# Substitutions in a minibinder directed at the molybdopterin synthase sulfur carrier subunit

The target was the sulfur carrier subunit of molybdopterin synthase from Alphaproteobacteria, a small protein that donates sulfur during molybdenum cofactor biosynthesis. The site comprised several strands, their adjoining loops and nearby helical residues, with both nonpolar and charged side chains. All structures and binding effects described here were predicted by computation, and none was measured.

Target sequence: MATILFLGRLRESVGAGALTVTLPAGVRDTERLRDWLAAEHPALREPSVRIAVNAELHPRQTPLDDGDEIAFLPPVSGG

Starting binder sequence: SLLINPEPDDVPDAIERLLERMVFVILIIEERREAGEEEEEEEEEELLAQIDKEEIRRAREELEQSPNVSDALKRFFRAIADKIL

A model of the two together, with the target as the first chain:
């Protein structure tokens, strides 16, 4: 099971602050995860929405495993 | 529909904004390190100094005692705060 946080205004967009999910077999990196969730939550598709894996902020897509803790971070504008 | 266990997150505004500031500073620093910008050490210190460490410690204590905040958010806040403290 993976844990997914949605920070800031993304909570309102998704309707939850955190989700516990089983990642589908094909969802093995941050961009695949974005695509999978964005089907139901389009705000997550915005490239400016960043993804942290285990509290690490990476400039490129990052591999994912079961047990990872993932956070979707709203775009940084003005701030 | 997805098999999802959503969790409530009722984070006080002040703590949410502090977390956003911390994440923003860390993101800037990480992007600069990836670019190999050695001469920016003083700017990194100035960015970090914009965040009041006592505010971080107080927020961490308050968040740990908050019953309507997910364990995942508490862990994330703690990990981010540890990068600054």
């Amino acid at each position: 099971m993976a844990t997914i946080l949605f920070l800031g205004r993304l909570r309102e967009s998704v309707g939850a602050g955190a989700l516990t999910v089983t990642l589908p077999a094909g969802v093995r990196d941050t961009e695949r995860l974005r695509d999978w969730l964005a089907a139901e939550h389009p705000a997550l598709r915005e490239p400016s929405v960043r993804i942290a894996v285990n509290a690490e902020l990476h400039p490129r897509q990052t591999p994912l495993d079961d047990g990872d803790e993932i956070a979707f971070l709203p775009p940084v504008s003005g701030g | 529909s997805l098999l999802i266990n959503p969790e409530p997150d009722d984070v006080p505004d002040a703590i949410e904004r502090l977390l956003e500031r911390m994440v923003f500073v860390i993101l800037i620093i990480e992007e600069r390190r990836e670019a190999g910008e050695e001469e920016e050490e003083e700017e990194e210190e100035e960015l970090l100094a914009q965040i009041d460490k006592e505010e971080i410690r107080r927020a961490r204590e308050e968040l740990e005692q908050s019953p309507n905040v997910s364990d995942a958010l508490k862990r994330f806040f703690r990990a981010i705060a540890d990068k600054i403290l």

The 85-residue binder met the target through its first strand, its first and fourth helices, and neighbouring loops. Each candidate was compared with the parent sequence, the best design up to that point. Substitutions were made in groups, so their individual roles could only be inferred. Residues belong to the binder unless assigned to the target.

## Glu7Asp + Glu16Lys + Glu34His + Leu73Glu

Glu7Asp + Glu16Lys + Glu34His + Leu73Glu produced a large predicted loss. Glu16, in the first helix, had formed a salt bridge with target Arg11 and a hydrogen bond to the backbone of target Gly8; lysine instead brought two positive charges together. Glu73, in the fourth helix, set a carboxylate against nonpolar target Leu5. Asp7 lost the strand's backbone pairing, His34 only grazed target Pro59, and the binder shifted. The mismatched charges probably contributed, and the starting design remained the parent sequence.

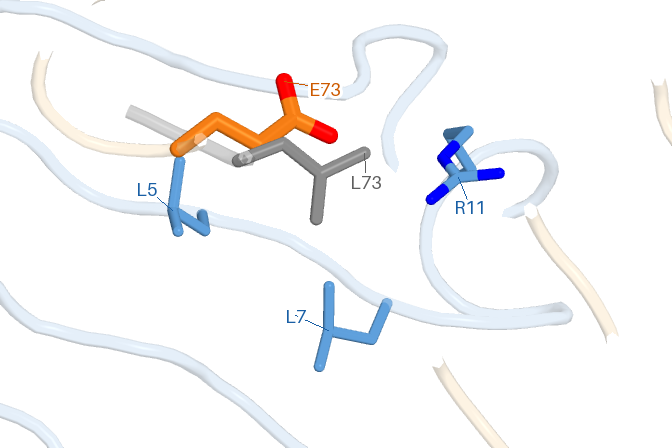
Leu73Glu near target Leu5, Leu7 and Arg11, with the old side chain in gray, the new one in orange and target residues in blue. The close-ups each come from a single predicted structure, whose polar contacts are dashed; the discussion ignores those that don't recur across predictions.

## Leu2Ile + Leu3Met + Glu34Tyr + Leu73His

Leu2Ile + Leu3Met + Glu34Tyr + Leu73His was predicted to be tolerated, with no clear change. In the terminal loop, Ile2 settled against target Trp36, Leu37 and Glu40, while Met3 stayed peripheral. Tyr34 extended from target Pro59 to Arg60, and His73 still met target Leu5. Loss of the Glu16 salt bridge may have offset the added packing. The candidate was not adopted.

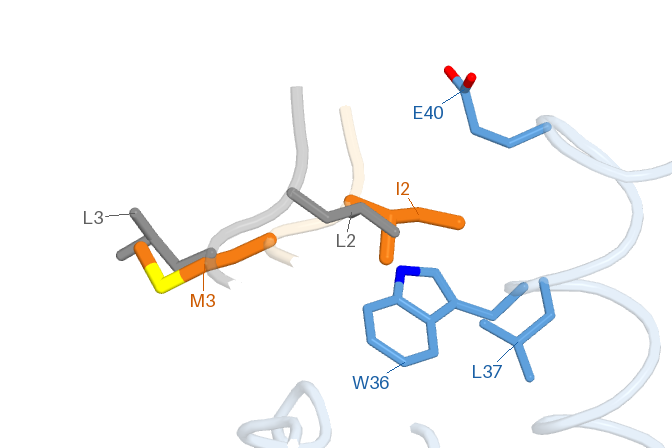
Leu2Ile + Leu3Met with target Trp36, Leu37 and Glu40.

## Glu20Leu + Phe76Leu

Glu20Leu + Phe76Leu gave a predicted gain and became the parent sequence. Glu20, in the first helix, had only brushed target Gly8, whereas leucine reached a nonpolar patch formed by target Leu7, Leu73 and Pro74. In the fourth helix, Phe76 had lain among target Leu5, Leu7, Ala52, Ala55, Ala71 and Leu73, of which the smaller leucine kept only Ala55. Ile80 also came against target Leu57. The new hydrophobic contacts may have outweighed those surrendered by the ring.

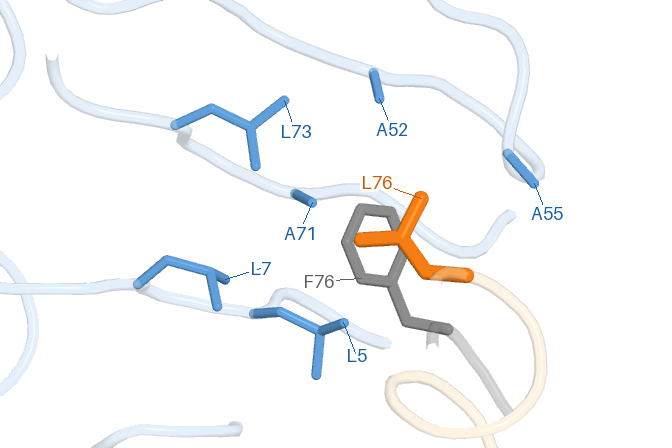
Phe76Leu among target Leu5, Leu7, Ala52, Ala55, Ala71 and Leu73.

## Phe24Glu + Ser70His + Leu73Ala

A predicted gain followed Phe24Glu + Ser70His + Leu73Ala, which was carried forward. Position 24, in the first helix, exchanged contacts with target Arg50, Pro74 and Pro75 for one with target Val76. His70, in the loop before the fourth helix, rested on target Ala18, which serine had scarcely reached. Ala73 largely withdrew from target Leu5, and Lys83 formed a salt bridge with target Glu56. Removing bulk may have let the helices seat more comfortably, although the contacts did not establish this.

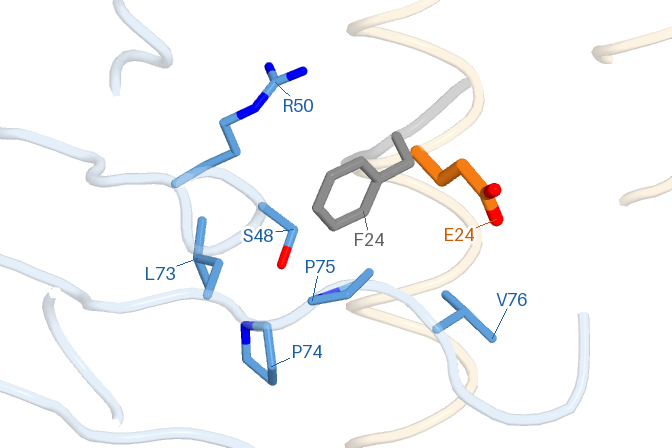
Phe24Glu near target Arg50, Pro74, Pro75 and Val76.

## Pro6Met + Asp9Arg + Arg75Asn

Pro6Met + Asp9Arg + Arg75Asn was predicted to be damaging and was discarded. In the strand, Met6 contacted target Ala16 where proline had met target Leu19. Arg9, in the following loop, remained beside target Gly17 but brought positive charge near target Arg11. Asn75, in the fourth helix, reduced a salt bridge with target Glu69 to a neutral hydrogen bond. Poorer charge pairing or looser strand packing could have accounted for the loss.

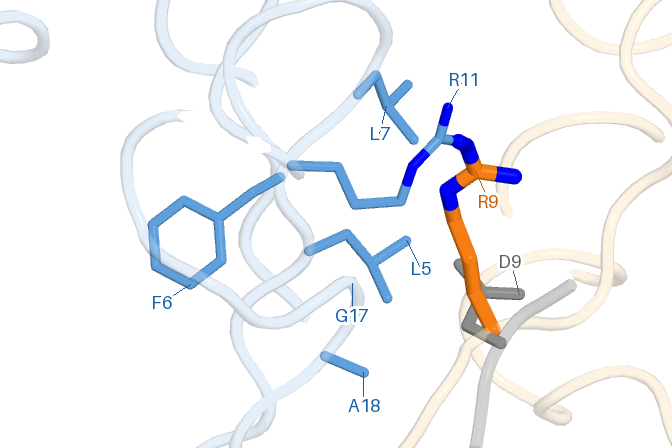
Asp9Arg near target Arg11, Gly17 and Ala18.

## Pro6Phe + Asp9Asn

The predictions showed no clear change for Pro6Phe + Asp9Asn. Phe6 preserved the contact with target Leu19 and added target Ala16, while neutral Asn9 stayed against target Gly17. Neither the proline nor the negative charge appeared essential, and the parent sequence was retained.

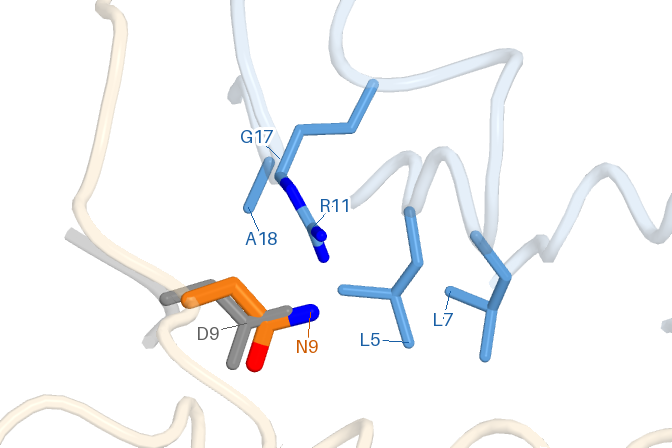
Asp9Asn beside target Arg11, Gly17 and Ala18.

## Asp10Glu + Leu20Phe + Glu31Lys

Asp10Glu + Leu20Phe + Glu31Lys resulted in a predicted loss and was set aside. Loop position 10 made no lasting contact with either side chain. Phe20 spread beyond target Leu73 and Pro74 to Leu7, Gly8 and Val76, but Val23 lost its contact with target Leu73. Lys31, in the first helix, gave up the salt bridge with target Arg50. The wider aromatic footprint may have crowded its neighbour, or simply failed to compensate for the charge reversal.

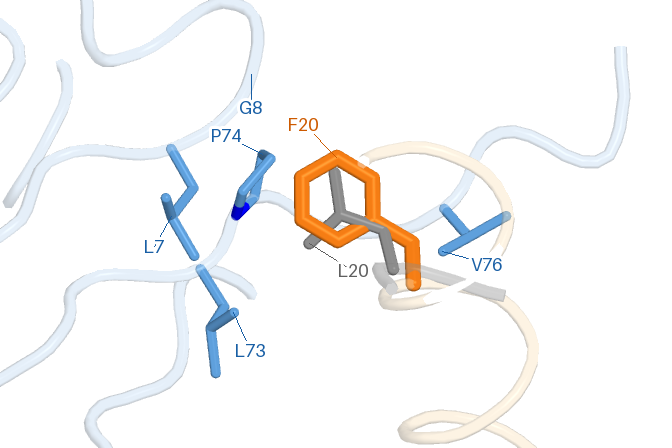
Leu20Phe against target Leu7, Gly8, Leu73, Pro74 and Val76.

## Asp9Arg + Glu16Ala + Glu24Gln

Asp9Arg + Glu16Ala + Glu24Gln was predicted to be tolerated but did not displace the parent sequence. Ala16 relinquished the contacts with target Leu7 and Arg11 and the hydrogen bond to target Gly8. Asp13, however, formed its own salt bridge with that arginine, perhaps compensating. Arg9 had no persistent partner here, and Gln24 kept the contact with target Val76. Arginine at position 9 was therefore not invariably harmful in the predictions.

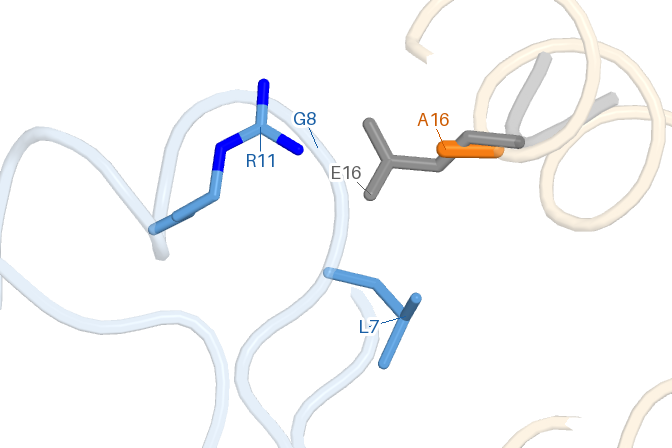
Glu16Ala with target Leu7, Gly8 and Arg11.

## Leu3Thr + Arg21Trp + Leu27Phe

A predicted loss accompanied Leu3Thr + Arg21Trp + Leu27Phe, and the parent sequence stood. Thr3 added a backbone hydrogen bond with target Thr22, and Trp21, in the first helix, met target Val76 as arginine had. Further along that helix, Phe27 kept target Arg50 but lost target Leu57, while the salt bridge to Arg50 passed from Glu31 to Glu24. A rigid ring may have fitted this space less well than an aliphatic chain.

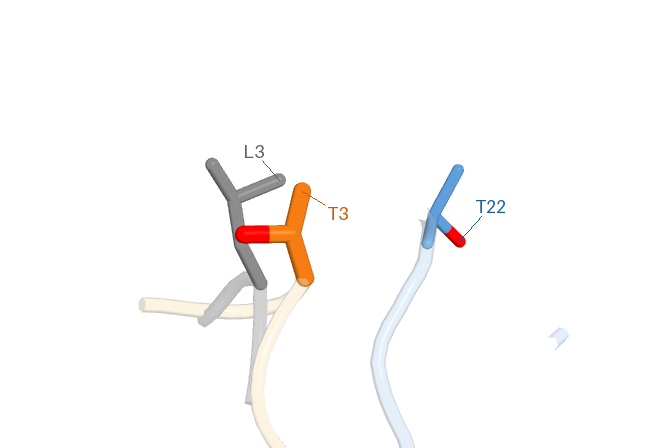
Leu3Thr beside target Thr22.

## His70Ile + Ala73Tyr

His70Ile + Ala73Tyr was predicted to be damaging and was not kept. Position 70 moved from target Ala18 to Leu5, and Tyr73 reached target Leu5 and Leu7. Although Leu20 gained target Leu7, both it and Val23 lost target Leu73. The added bulk in and near the fourth helix may thus have disturbed the packing of the first.

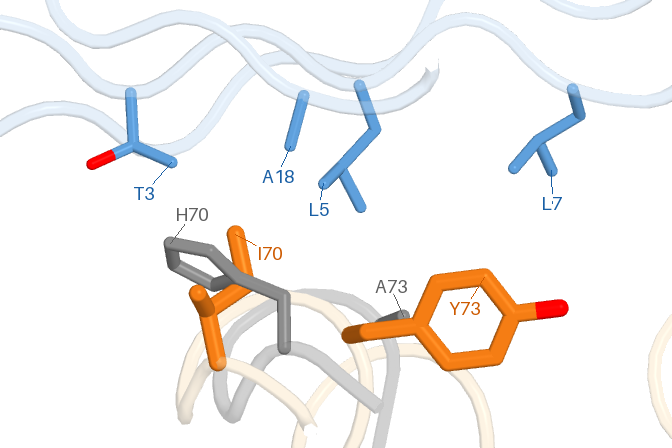
His70Ile + Ala73Tyr with target Thr3, Leu5, Leu7 and Ala18.

## Glu7Leu + Val11Tyr + Leu27Asp + Ile80Trp

The predicted loss from Glu7Leu + Val11Tyr + Leu27Asp + Ile80Trp was large, and the candidate was dropped. Leu7 preserved backbone pairing with target Ala18 but lost the hydrogen bond to target Thr20. Tyr11, in the loop, reached target Leu7. Asp27 formed a salt bridge with target Arg50 but left target Leu57, as did Val23 and Ile26, while Trp80 remained against it. A new ion pair was apparently a poor exchange for hydrophobic packing around that leucine.

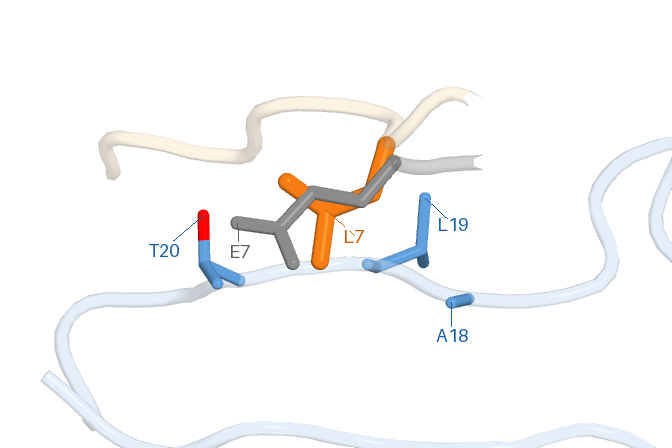
Glu7Leu alongside target Ala18, Leu19 and Thr20.

## Val23Gln + His70Arg

Val23Gln + His70Arg was predicted to be severely damaging, leaving the parent sequence in place. Gln23, in the first helix, still lay against target Leu57 and Leu73, but now presented a polar amide to them. Leu20 lost target Leu73, and Leu27 and Ile80 lost target Leu57. Arg70 only skimmed target Ala18 and its surroundings. The pattern suggested that a longer, polar residue at position 23 had disrupted the hydrophobic centre of the interface.

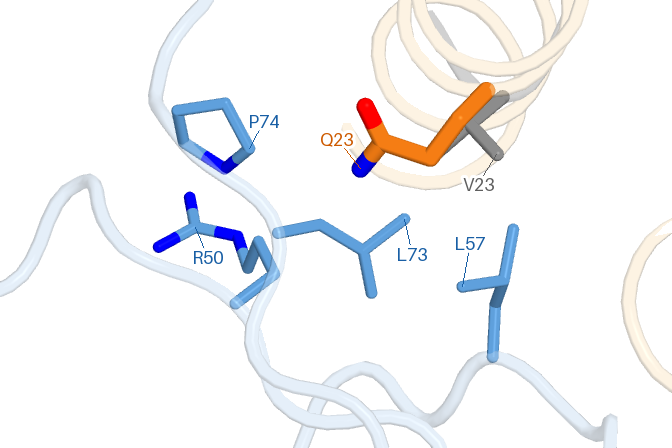
Val23Gln near target Arg50, Leu57, Leu73 and Pro74.

## Glu30Pro + Arg75Gln + Leu76Ala + Lys83Leu

Glu30Pro + Arg75Gln + Leu76Ala + Lys83Leu incurred a large predicted loss and was discarded. No binding arrangement could be modelled reliably, so the new contacts were unknown. The substitutions removed the side chains that had formed salt bridges with target Glu69 and Glu56, and shortened the leucine resting on target Ala55. Proline, which lacks a backbone amide hydrogen, may also have distorted the first helix.

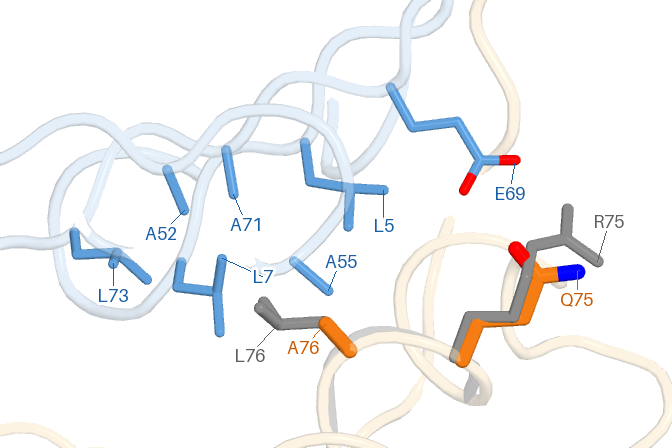
Leu76Ala + Arg75Gln, superimposed on the parent sequence's pose, near target Leu5, Ala55, Glu69 and Leu73.

## Val11Ser + Arg21Lys

For Val11Ser + Arg21Lys the outcome was a predicted loss, and neither substitution was retained. Ser11 lost a marginal contact with target Arg11, and Lys21 made only glancing contact with target Val76. Elsewhere, Ile4 left target Leu19 and Val21, and Asn5 lost its backbone bond with target Thr20. The same strand contacts had disappeared in the tolerated Asp9Arg + Glu16Ala + Glu24Gln candidate, so they did not fully explain the result.

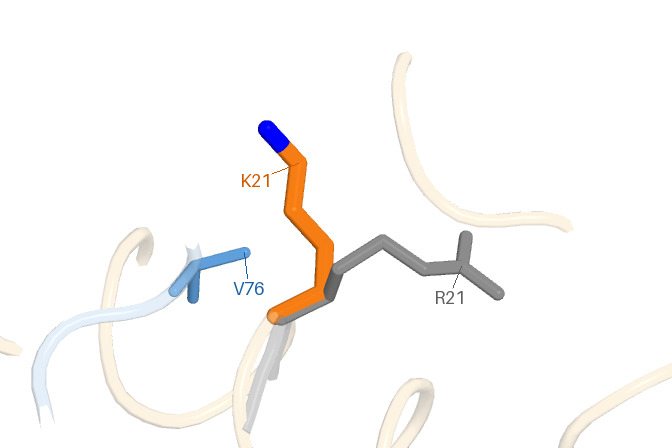
Arg21Lys beside target Val76.

## Glu7His + Asp9Ser + Asp10Gln + Arg75Tyr

Glu7His + Asp9Ser + Asp10Gln + Arg75Tyr was predicted to be damaging and was not adopted. His7 stayed paired with target Ala18 but lost target Thr20, and Pro6 left target Leu19. Ser9 remained by target Gly17, while Gln10 brushed target Arg11. Tyr75 abandoned the salt bridge with target Glu69 for contacts with target Asn54 and Ala55. The forfeited polar interactions at positions 7 and 75 were plausible causes.

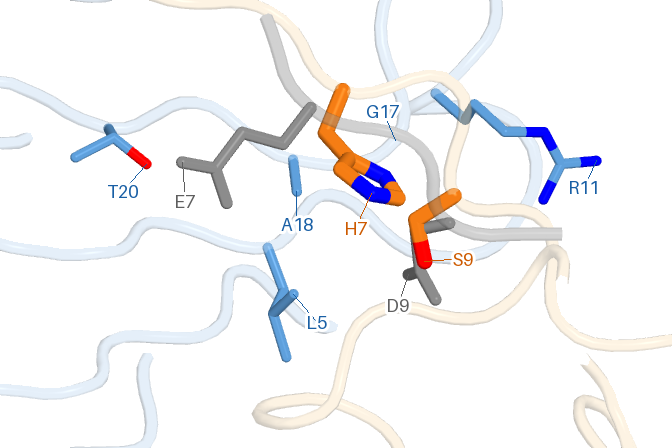
Glu7His + Asp9Ser near target Arg11, Gly17, Ala18 and Thr20.

## Asp9Asn + Val11Phe

Asp9Asn + Val11Phe left predicted binding essentially unchanged. Asn9 again lay against target Gly17, and Phe11 reached target Leu7, which valine had not. The loop seemed to accommodate an aromatic ring without benefiting from it, and the parent sequence was kept.

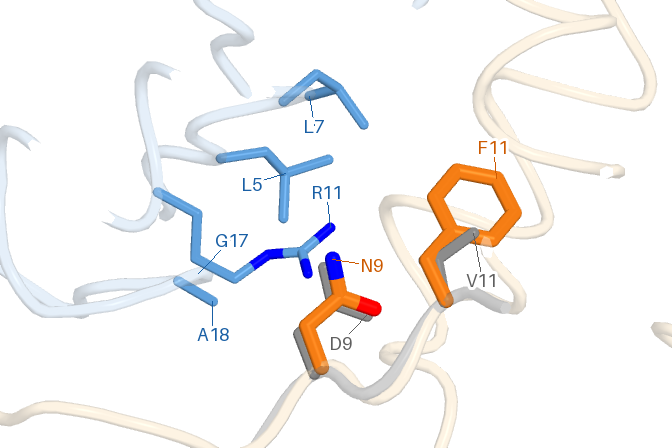
Asp9Asn + Val11Phe with target Leu7, Arg11 and Gly17.

## Asn5Leu + Glu16Asp + Arg17Glu + Leu27Met

Asn5Leu + Glu16Asp + Arg17Glu + Leu27Met was predicted to be advantageous and became the parent sequence. Leu5 kept the backbone bond with target Thr20, and the shorter Asp16 preserved the interactions with target Leu7, Gly8 and Arg11. Glu17, in the first helix, lightly met target Val76 and Ser77, where arginine had lacked a stable partner. Flexible Met27 retained target Arg50 and Leu57 and added Pro59. Val11 also gained a backbone hydrogen bond to target Arg11. The gain may have come from extending the interface while conserving its existing contacts.

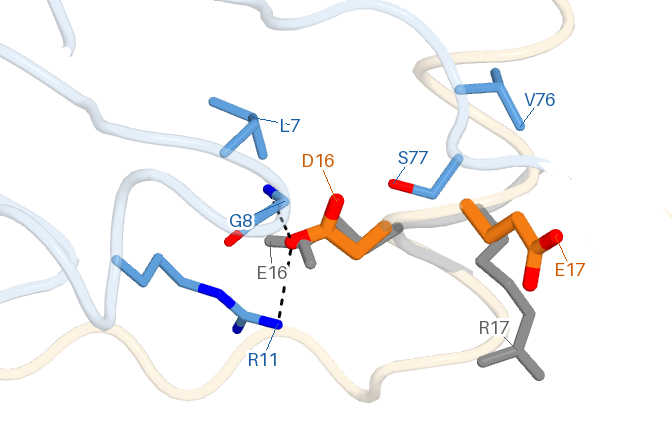
Glu16Asp + Arg17Glu with target Leu7, Gly8, Arg11, Val76 and Ser77.

## The resulting design

That candidate was the best overall, with a confidently modelled interface and a large predicted gain over the starting design. It combined Glu20Leu + Phe76Leu, Phe24Glu + Ser70His + Leu73Ala, and Asn5Leu + Glu16Asp + Arg17Glu + Leu27Met.

Final binder sequence: SLLILPEPDDVPDAIDELLLRMVEVIMIIEERREAGEEEEEEEEEELLAQIDKEEIRRAREELEQSPNVHDAAKRLFRAIADKIL

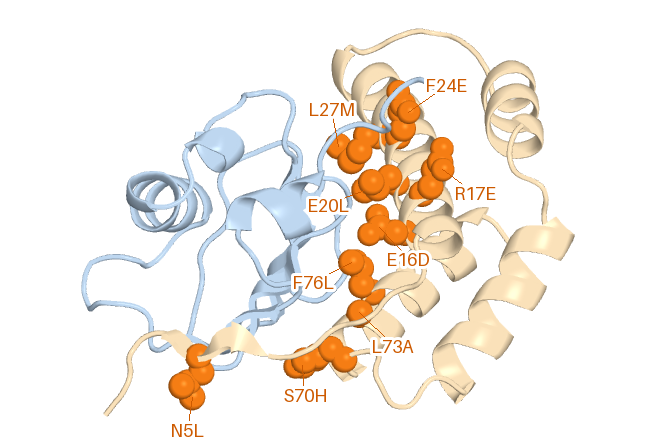
The final complex, with the target in pale blue, the binder in pale orange and side chains that differ from the start as orange spheres.

## What the target asked of a binder

The predictions favored an aliphatic centre, with binder Leu20, Val23, Ile26, Met27 and Ile80 covering target Leu57, Leu73 and Pro74. On the fourth helix, Ala72, Ala73 and Leu76 sufficed against target Leu5 and Ala55, with His70 nearby on target Ala18. The binder strand paired through its backbone with target Ala18, Thr20 and Thr22, supported by nonpolar Ile4 and Pro6 and by a hydrogen bond from Glu7 to target Thr20.

Around this centre, the predictions favored complementary charges: acidic residues at binder positions 13 and 16 for target Arg11, Glu31 for target Arg50, Arg75 for target Glu69, and Lys83 for target Glu56. Binder position 9 was comparatively permissive.

Subject to the grouping of the substitutions, the predictions argued against polar residues at binder positions 23 and 27, lysine at 16 or 31, glutamate at 73, proline within the first helix, and replacement of Glu7 or Arg75. Aromatic rings at 20, 27 or 73 also appeared in candidates with predicted losses, each time alongside lost packing against target Leu57 or Leu73.